Designing a minibinder against ribosomal silencing factor RsfS

The target is RsfS from Erysipelotrichaceae: MNEILKKAVHALDEKKANRITVYDFREINPYMEYVVIASASNQRQVWALADHVVDSAKEAGYDLRAIEGTRESRWVLVDLHDVVVHVFLEEEREHYGLEKLYADVPRLEAL

The starting binder has 80 residues: MSEELKELIDYLEEIYKTSSYSEIKKDSKYYEKFKKLLKKAFPDKEFTDDQLDDLFFIFGKLRIPNPDIAENLVELVLEQ

The two are predicted to dock like this:
């Protein structure tokens, strides 16, 4: 199991993220192995979840490539190279319908 | 994967390697080249200005990893 993936999912779970979903891109993409999508219940939680993922990754010695968004964002991206984490305000996630986009991408069930 | 779609994906990957969507959005040259490459990759599709705006935003945020996902994203936006 990818260690940074475990850390990211754990960090999201610790802060009570909703609908944490992991997509396995290893057979699809040479640059990015996993995409993690999670939902926040309110605006402040969006940043809090993303920030906690960043903090947990740094504590474990992993490099942050980029964070896209601010404390006011409804969609924050955390790029940890092999793992990309998306944190959405719940209604923003429903608006884009990402589950349709990734319908053919394998999901990891046992995290 | 068409050469045109590969060119679009390579361009998106290159511009977001060191810059955020917020930074890229401030300079219209990126949006104009994105539109050119998108239309070249999907010559049979027509896009409204709102659809082009949505695609530019979403492509920038999703780190689209391959042509099949890119095709699905275009179709999803056009269905709205």
């Amino acid at each position: 199991m990818n260690e940074i993936l475990k850390k990211a999912v754990h960090a999201l779970d610790e802060k009570k993220a909703n609908r944490i979903t992991v997509y396995d891109f290893r057979e699809i993409n040479p640059y990015m192995e996993y995409v993690v999508i999670a939902s926040a219940s309110n605006q402040r939680q969006v940043w809090a979840l993303a920030d906690h993922v960043v903090d947990s990754a740094k504590e474990a010695g992993y490099d942050l490539r980029a964070i896209e968004g601010t404390r006011e964002s409804r969609w924050v991206l955390v790029d940890l190279h092999d793992v990309v984490v998306h944190v959405f305000l719940e209604e923003e996630r429903e608006h884009y319908g990402l589950e349709k986009l990734y319908a053919d991408v394998p999901r990891l069930e046992a995290l | 994967m068409s050469e045109e779609l590969k060119e679009l994906i390579d361009y998106l990957e290159e511009i977001y390697k060191t810059s955020s969507y917020s930074e890229i959005k401030k300079d219209s040259k990126y949006y104009e080249k994105f539109k050119k490459l998108l239309k070249k990759a999907f010559p049979d599709k027509e896009f409204t200005d709102d659809q082009l705006d949505d695609l530019f935003f979403i492509f920038g945020k999703l780190r689209i990893p391959n042509p099949d996902i890119a095709e699905n994203l275009v179709e999803l936006v056009l269905e709205q």

The site combines the target's strand residues E68, W75, L77 and D79, a helical stretch from H95 to Y102, and a loop around F25 and M32. The binder meets it mainly with helices 4 and 5 and the loop between them. All structures and outcomes here come from computation, not from an assay. Each round mutates the incumbent, the best design so far, which is replaced only when a variant beats it.

Round 1 makes I58→T and L62→P in helix 4, where I58 rests on target Y96 and L62 on target W75 and L98. The predicted interface is worse than the incumbent's. No reliable bound pose emerges; lost nonpolar surface and a helix-disrupting proline are both plausible causes.

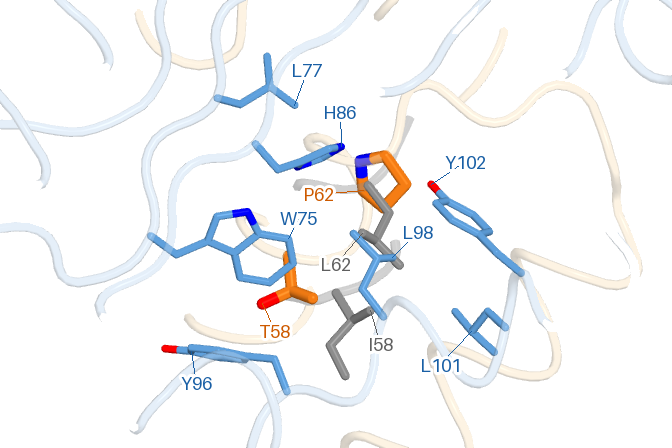
I58→T and L62→P near target W75, Y96 and L98, with old side chains gray, new ones orange and target residues blue. Throughout, dashed lines are the polar contacts of just the one model drawn; the text goes by what most predictions agree on, which may be fewer bonds.

Round 2 tries K61→E and L62→Y. K61 lies on target W75 and hydrogen bonds to the backbone there and at E68, while L62 covers W75 and L98. Predicted binding strength is lower, and the binder's placement is uncertain. Glutamate may be repelled by target E68, and tyrosine may fit the leucine's place poorly.

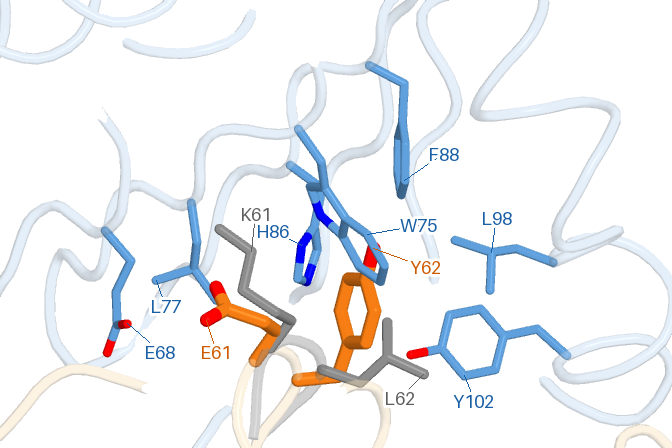
K61→E and L62→Y, laid onto the earlier pose, near target E68, W75 and L98.

Round 3 brings Y16→T and P65→Y. Y16 has no steady contact, whereas loop residue P65 touches target F25, N29 and M32. Binding is predicted to be roughly maintained. Neither new residue engages, but binder I64 settles onto F25 and M32, perhaps standing in for the proline.

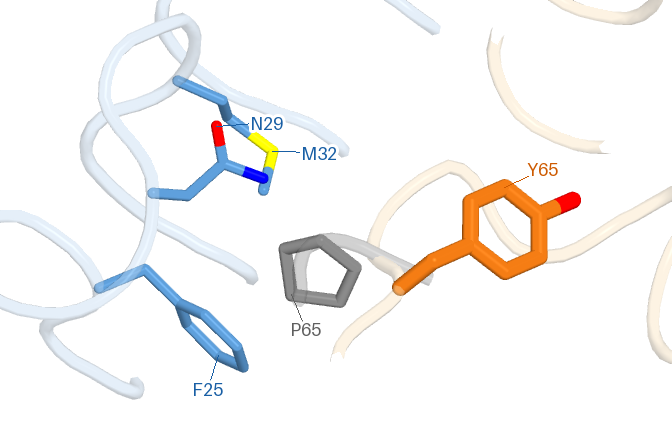
P65→Y beside target F25, N29 and M32.

Round 4 pairs K61→M, at the lysine bonded to the backbone of target E68 and W75, with N72→K in helix 5, where asparagine grazes target L101. The modelled hold tightens, and this variant becomes the incumbent. M61 lies against E68 and W75, K72 forms a salt bridge with target D104, and binder Y16, K17 and S22 gain backbone hydrogen bonds to target R65 or E68. Methionine probably covers the tryptophan without burying a charge, though either mutation could carry the gain.

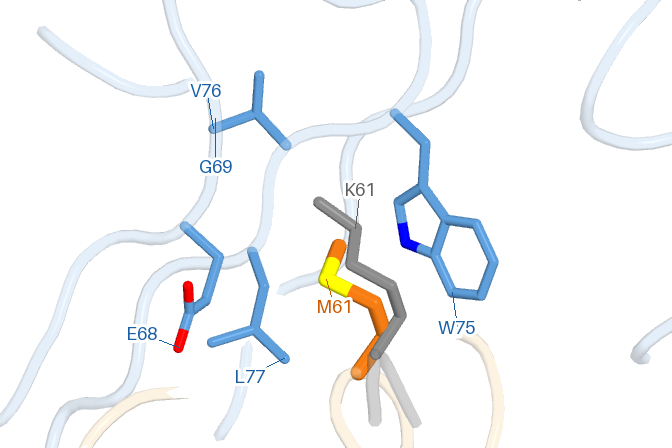
K61→M beside target E68 and W75.

Round 5 tests Y21→L and Q80→R. Y21 in helix 2 makes a backbone hydrogen bond with target E68, and the terminal Q80 brushes target H95. Computed binding is essentially unaffected. L21 keeps its bond and R80 bonds to the H95 backbone, but the bonds from binder Y16, K17 and S22 disappear, possibly cancelling any benefit.

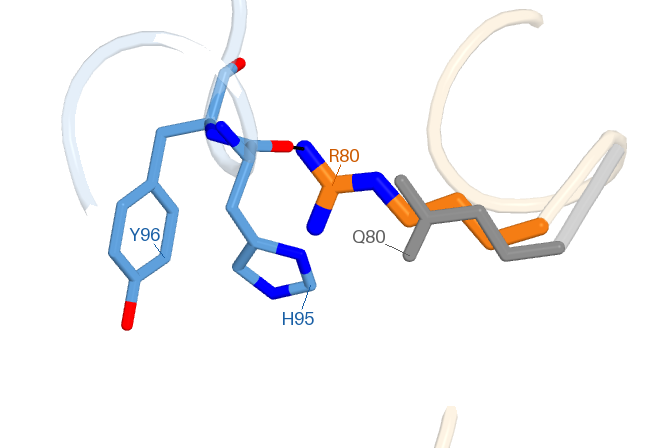
Q80→R near target H95 and Y96.

Round 6 combines Y16→W, F57→M and K72→H. The old residues respectively bond to target R65, rest on W75 and pair with D104. The variant performs worse than the incumbent in prediction. M57 touches W75 and Y96 and H72 bonds to the L101 backbone, but W16 makes no steady contact. Losing the salt bridge and the bonds to R65 may outweigh the new packing.

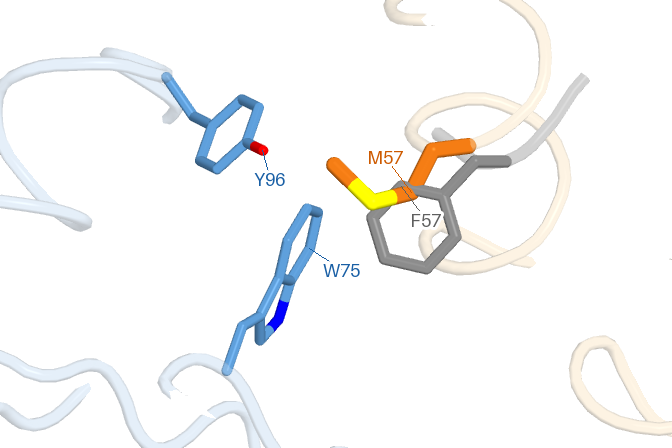
F57→M beside target W75 and Y96.

Round 7 makes E13→R, K72→R and E79→V. E13 skims target Y31, K72 pairs with target D104, and E79 has no steady partner. The predicted interface is about equal to the incumbent's. R13 rests on Y31, V79 stays unengaged, and R72 keeps the salt bridge while bonding to the target's L101 backbone. Either long cation appears to suit position 72.

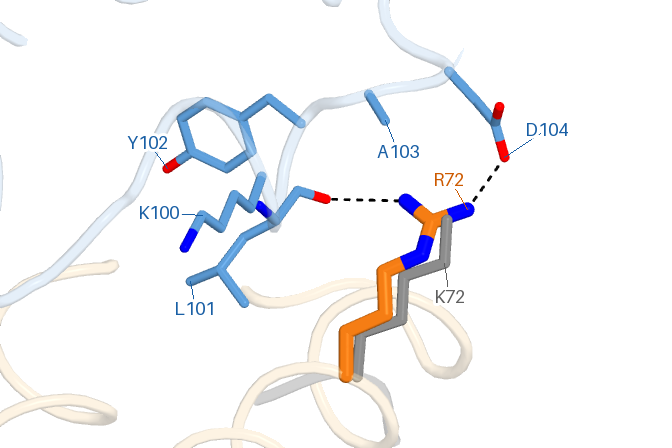
K72→R near target L101 and D104.

Round 8 introduces R63→F and I69→V. Loop residue R63 forms salt bridges with target E68 and D79, despite sitting near R65, and I69 nestles among target F25, L101 and Y102. Predicted binding strength is far lower, with no dependable pose. A rigid ring may sit badly beside two carboxylates, and valine may underfill the nonpolar patch.

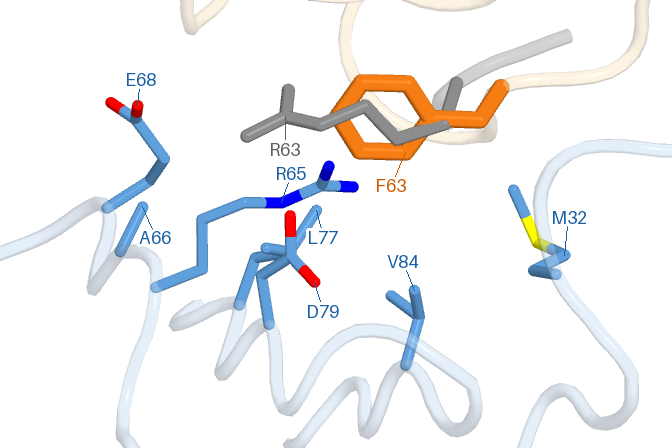
R63→F near target R65, E68 and D79.

Round 9 applies M61→K and I69→F. M61 lies on target E68 and W75, and I69 on F25, L101 and Y102. Binding is predicted to be reduced. K61 recovers its backbone bonds and F69 also reaches target I28 and V105, while binder K17 and S22 lose their bonds. The result fits a preference for methionine at 61, but the larger ring at 69 could also be responsible.

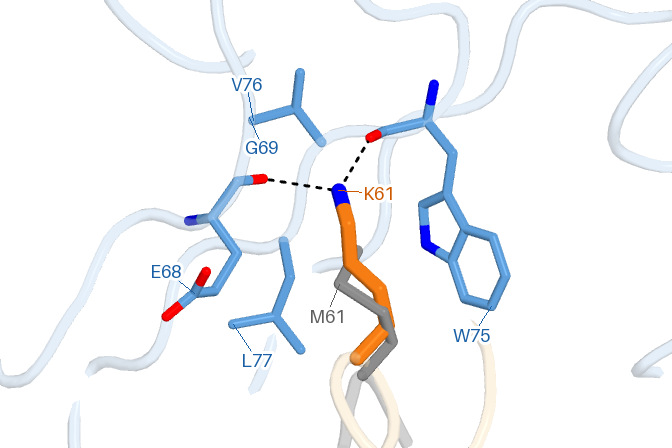
M61→K beside target E68 and W75.

Round 10 joins M61→Y with R63→F, replacing the methionine over target W75 and the arginine paired with target E68 and D79. The modelled hold loosens greatly, and no convincing pose remains. Both large drops so far share F63, which makes it the chief suspect, although neither tests it alone.

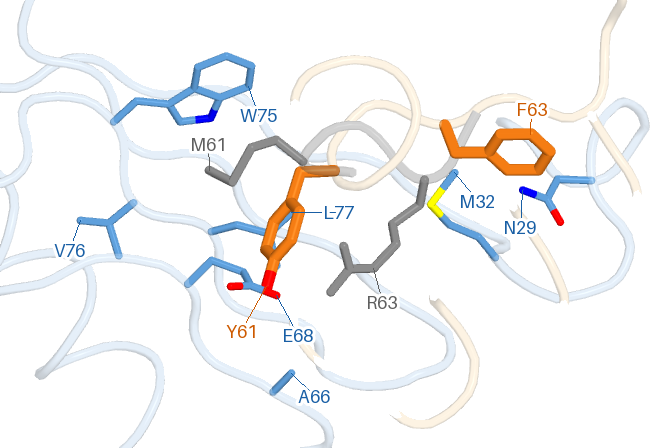
M61→Y and R63→F, laid onto the earlier pose, near target E68, W75 and L77.

Round 11 tries L62→Y and P65→T. L62 contacts target W75 and L98, and P65 touches target N29. Computed binding suffers. Y62 extends to target H86 and F88 and T65 hydrogen bonds to N29, but binder I58 leaves target Y96 and the bonds to R65 vanish. Tyrosine's bulk may push neighbours out of position.

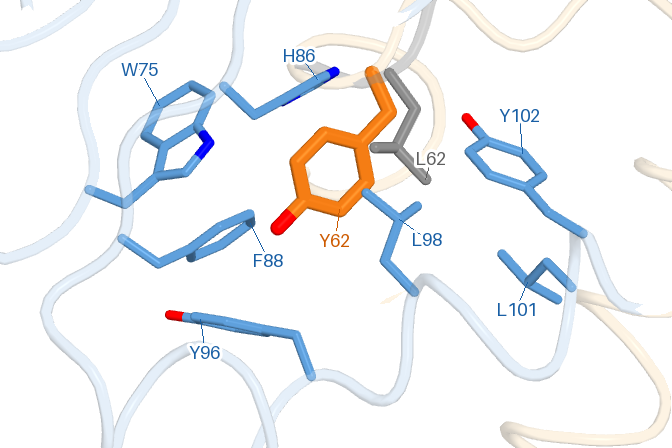
L62→Y among target W75, H86, F88 and L98.

Round 12 makes D54→E and F57→H in helix 4. D54 has no steady contact, and F57 rests on target W75. The variant performs better in prediction and takes over as incumbent. E54 hydrogen bonds to target H95, probably because its extra methylene supplies the reach, and H57 keeps a ring against W75. Their contributions cannot be separated.

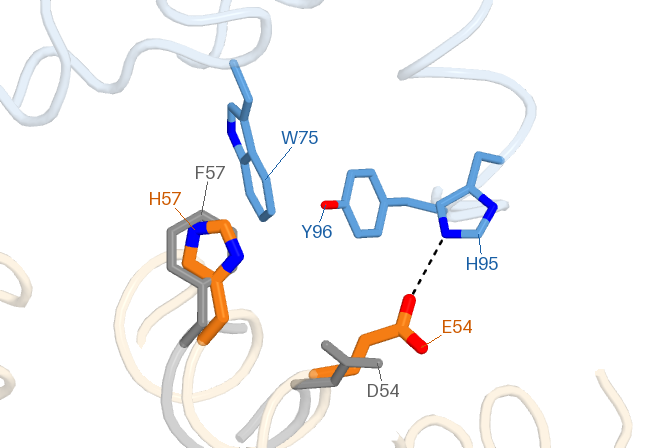
D54→E and F57→H near target W75, H95 and Y96.

Round 13 tests K17→H and I69→L. K17 makes a backbone bond with target R65, and I69 now touches only target L101. The predicted interface is about as good as the incumbent's. H17 leans on target Y31, and L69 contacts F25, L101 and Y102. Leucine's similar size and nonpolar character would explain the tolerance.

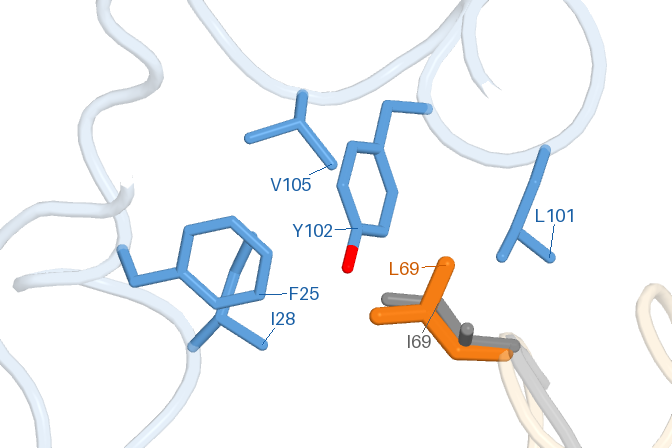
I69→L among target F25, L101 and Y102.

Round 14 brings R63→M and L76→V. R63 pairs with target E68 and D79, and L76 in helix 5 lies on target K100 and L101. Predicted binding strength stays about level. M63 turns to target Y31, M32 and V84, and V76 touches Y96. The salt bridges therefore seem replaceable, perhaps because flexible methionine finds nonpolar partners that phenylalanine cannot.

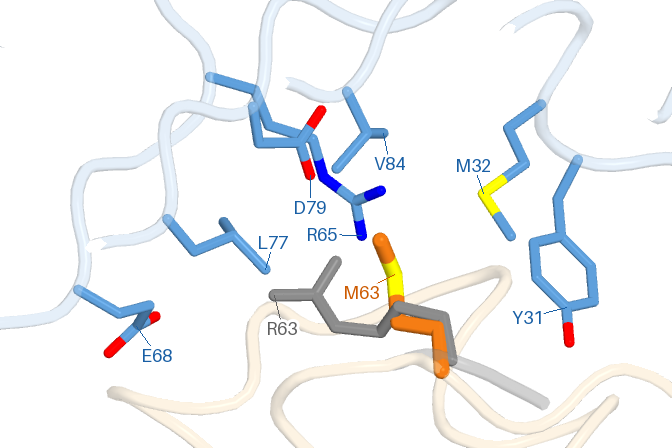
R63→M near target Y31, M32, E68, D79 and V84.

Round 15 applies Y21→F and L76→M. Y21 has its backbone bond with target E68, and L76 covers target K100 and L101. Binding is predicted to be enhanced, giving a new incumbent. F21 keeps the bond and leans on E68, while M76 adds target G97 to the leucine's contacts. A longer, flexible chain may fill the space beside that glycine, though F21 could contribute too.

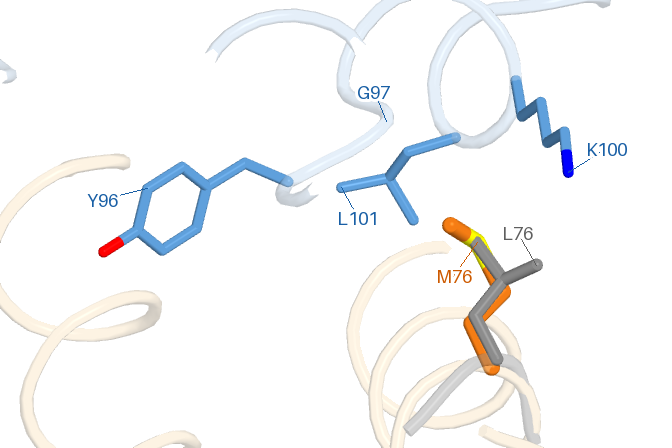
L76→M beside target G97, K100 and L101.

Round 16 pairs G60→F in helix 4 with Q80→R; neither old residue has a steady contact. The modelled hold tightens, and both mutations are kept. F60 rests on target E68, and R80 lies against target H95 while bonding to the H95 and Y96 backbone. Since R80 brought no net gain in round 5, the benefit may come from the added surface of F60 or from the changed surroundings.

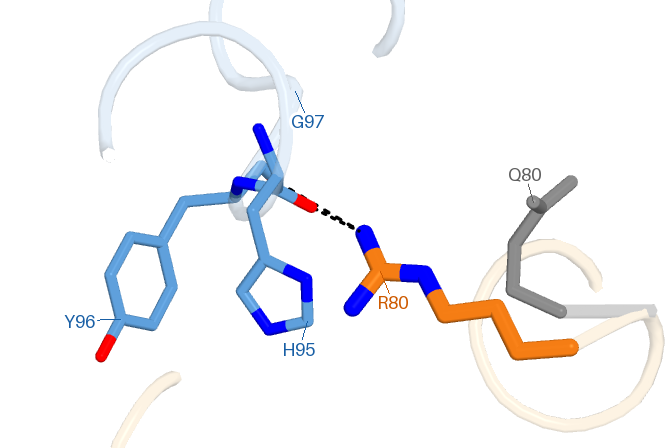
Q80→R near target H95, Y96 and G97.

Round 17 makes I9→F in helix 1, S28→P in helix 3 and D68→K in helix 5, none at a position in steady contact with the target. Computed binding improves, and the variant becomes the incumbent. The new residues make no steady contact either, so contacts leave the gain unexplained; an effect on the binder's fold or charge is possible.

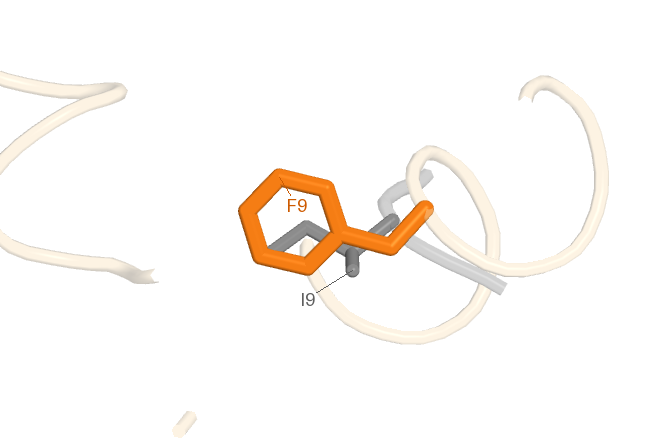
I9→F, with no target residue close enough to be drawn.

The best design overall carries the mutations of rounds 4, 12, 15, 16 and 17. Its modelled interface is confident, and it is predicted to bind far better than the start: MSEELKELFDYLEEIYKTSSFSEIKKDPKYYEKFKKLLKKAFPDKEFTDDQLDELFHIFFMLRIPNPKIAEKLVEMVLER

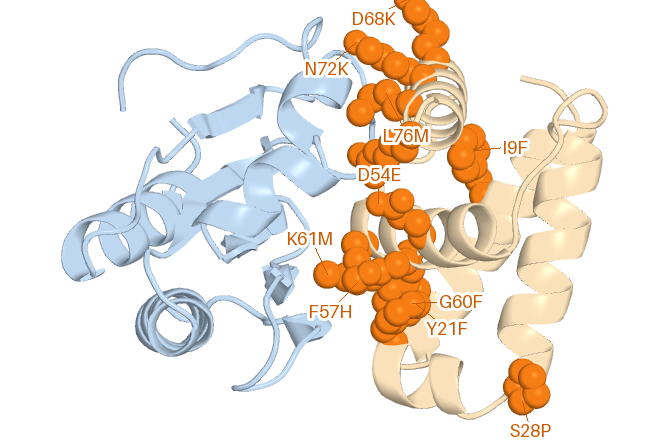
The final complex, with the target pale blue, the binder pale orange and side chains that differ from the start as orange spheres.

The predictions favor a mostly nonpolar core on this target, with the caution that no mutation was tested alone. Binder H57, I58 and M61 cover target W75, with F60 against E68 and leucine retained at 62. Binder I64, I69, L73 and M76 cover the surface running from target F25 to Y102, L101 and G97. Position 69 accepts isoleucine or leucine, and position 76 does best with methionine.

Around that core, the predictions favor long polar side chains: E54 and R80 reaching target H95, lysine or arginine at 72 near target K100 to D104, and R63 facing target E68 and D79, although methionine is tolerated there. They disfavor variants with phenylalanine at 63, proline or tyrosine at 62, a charged residue or tyrosine at 61, or valine or phenylalanine at 69. Extra contacts from a larger side chain do not by themselves promise better predicted binding.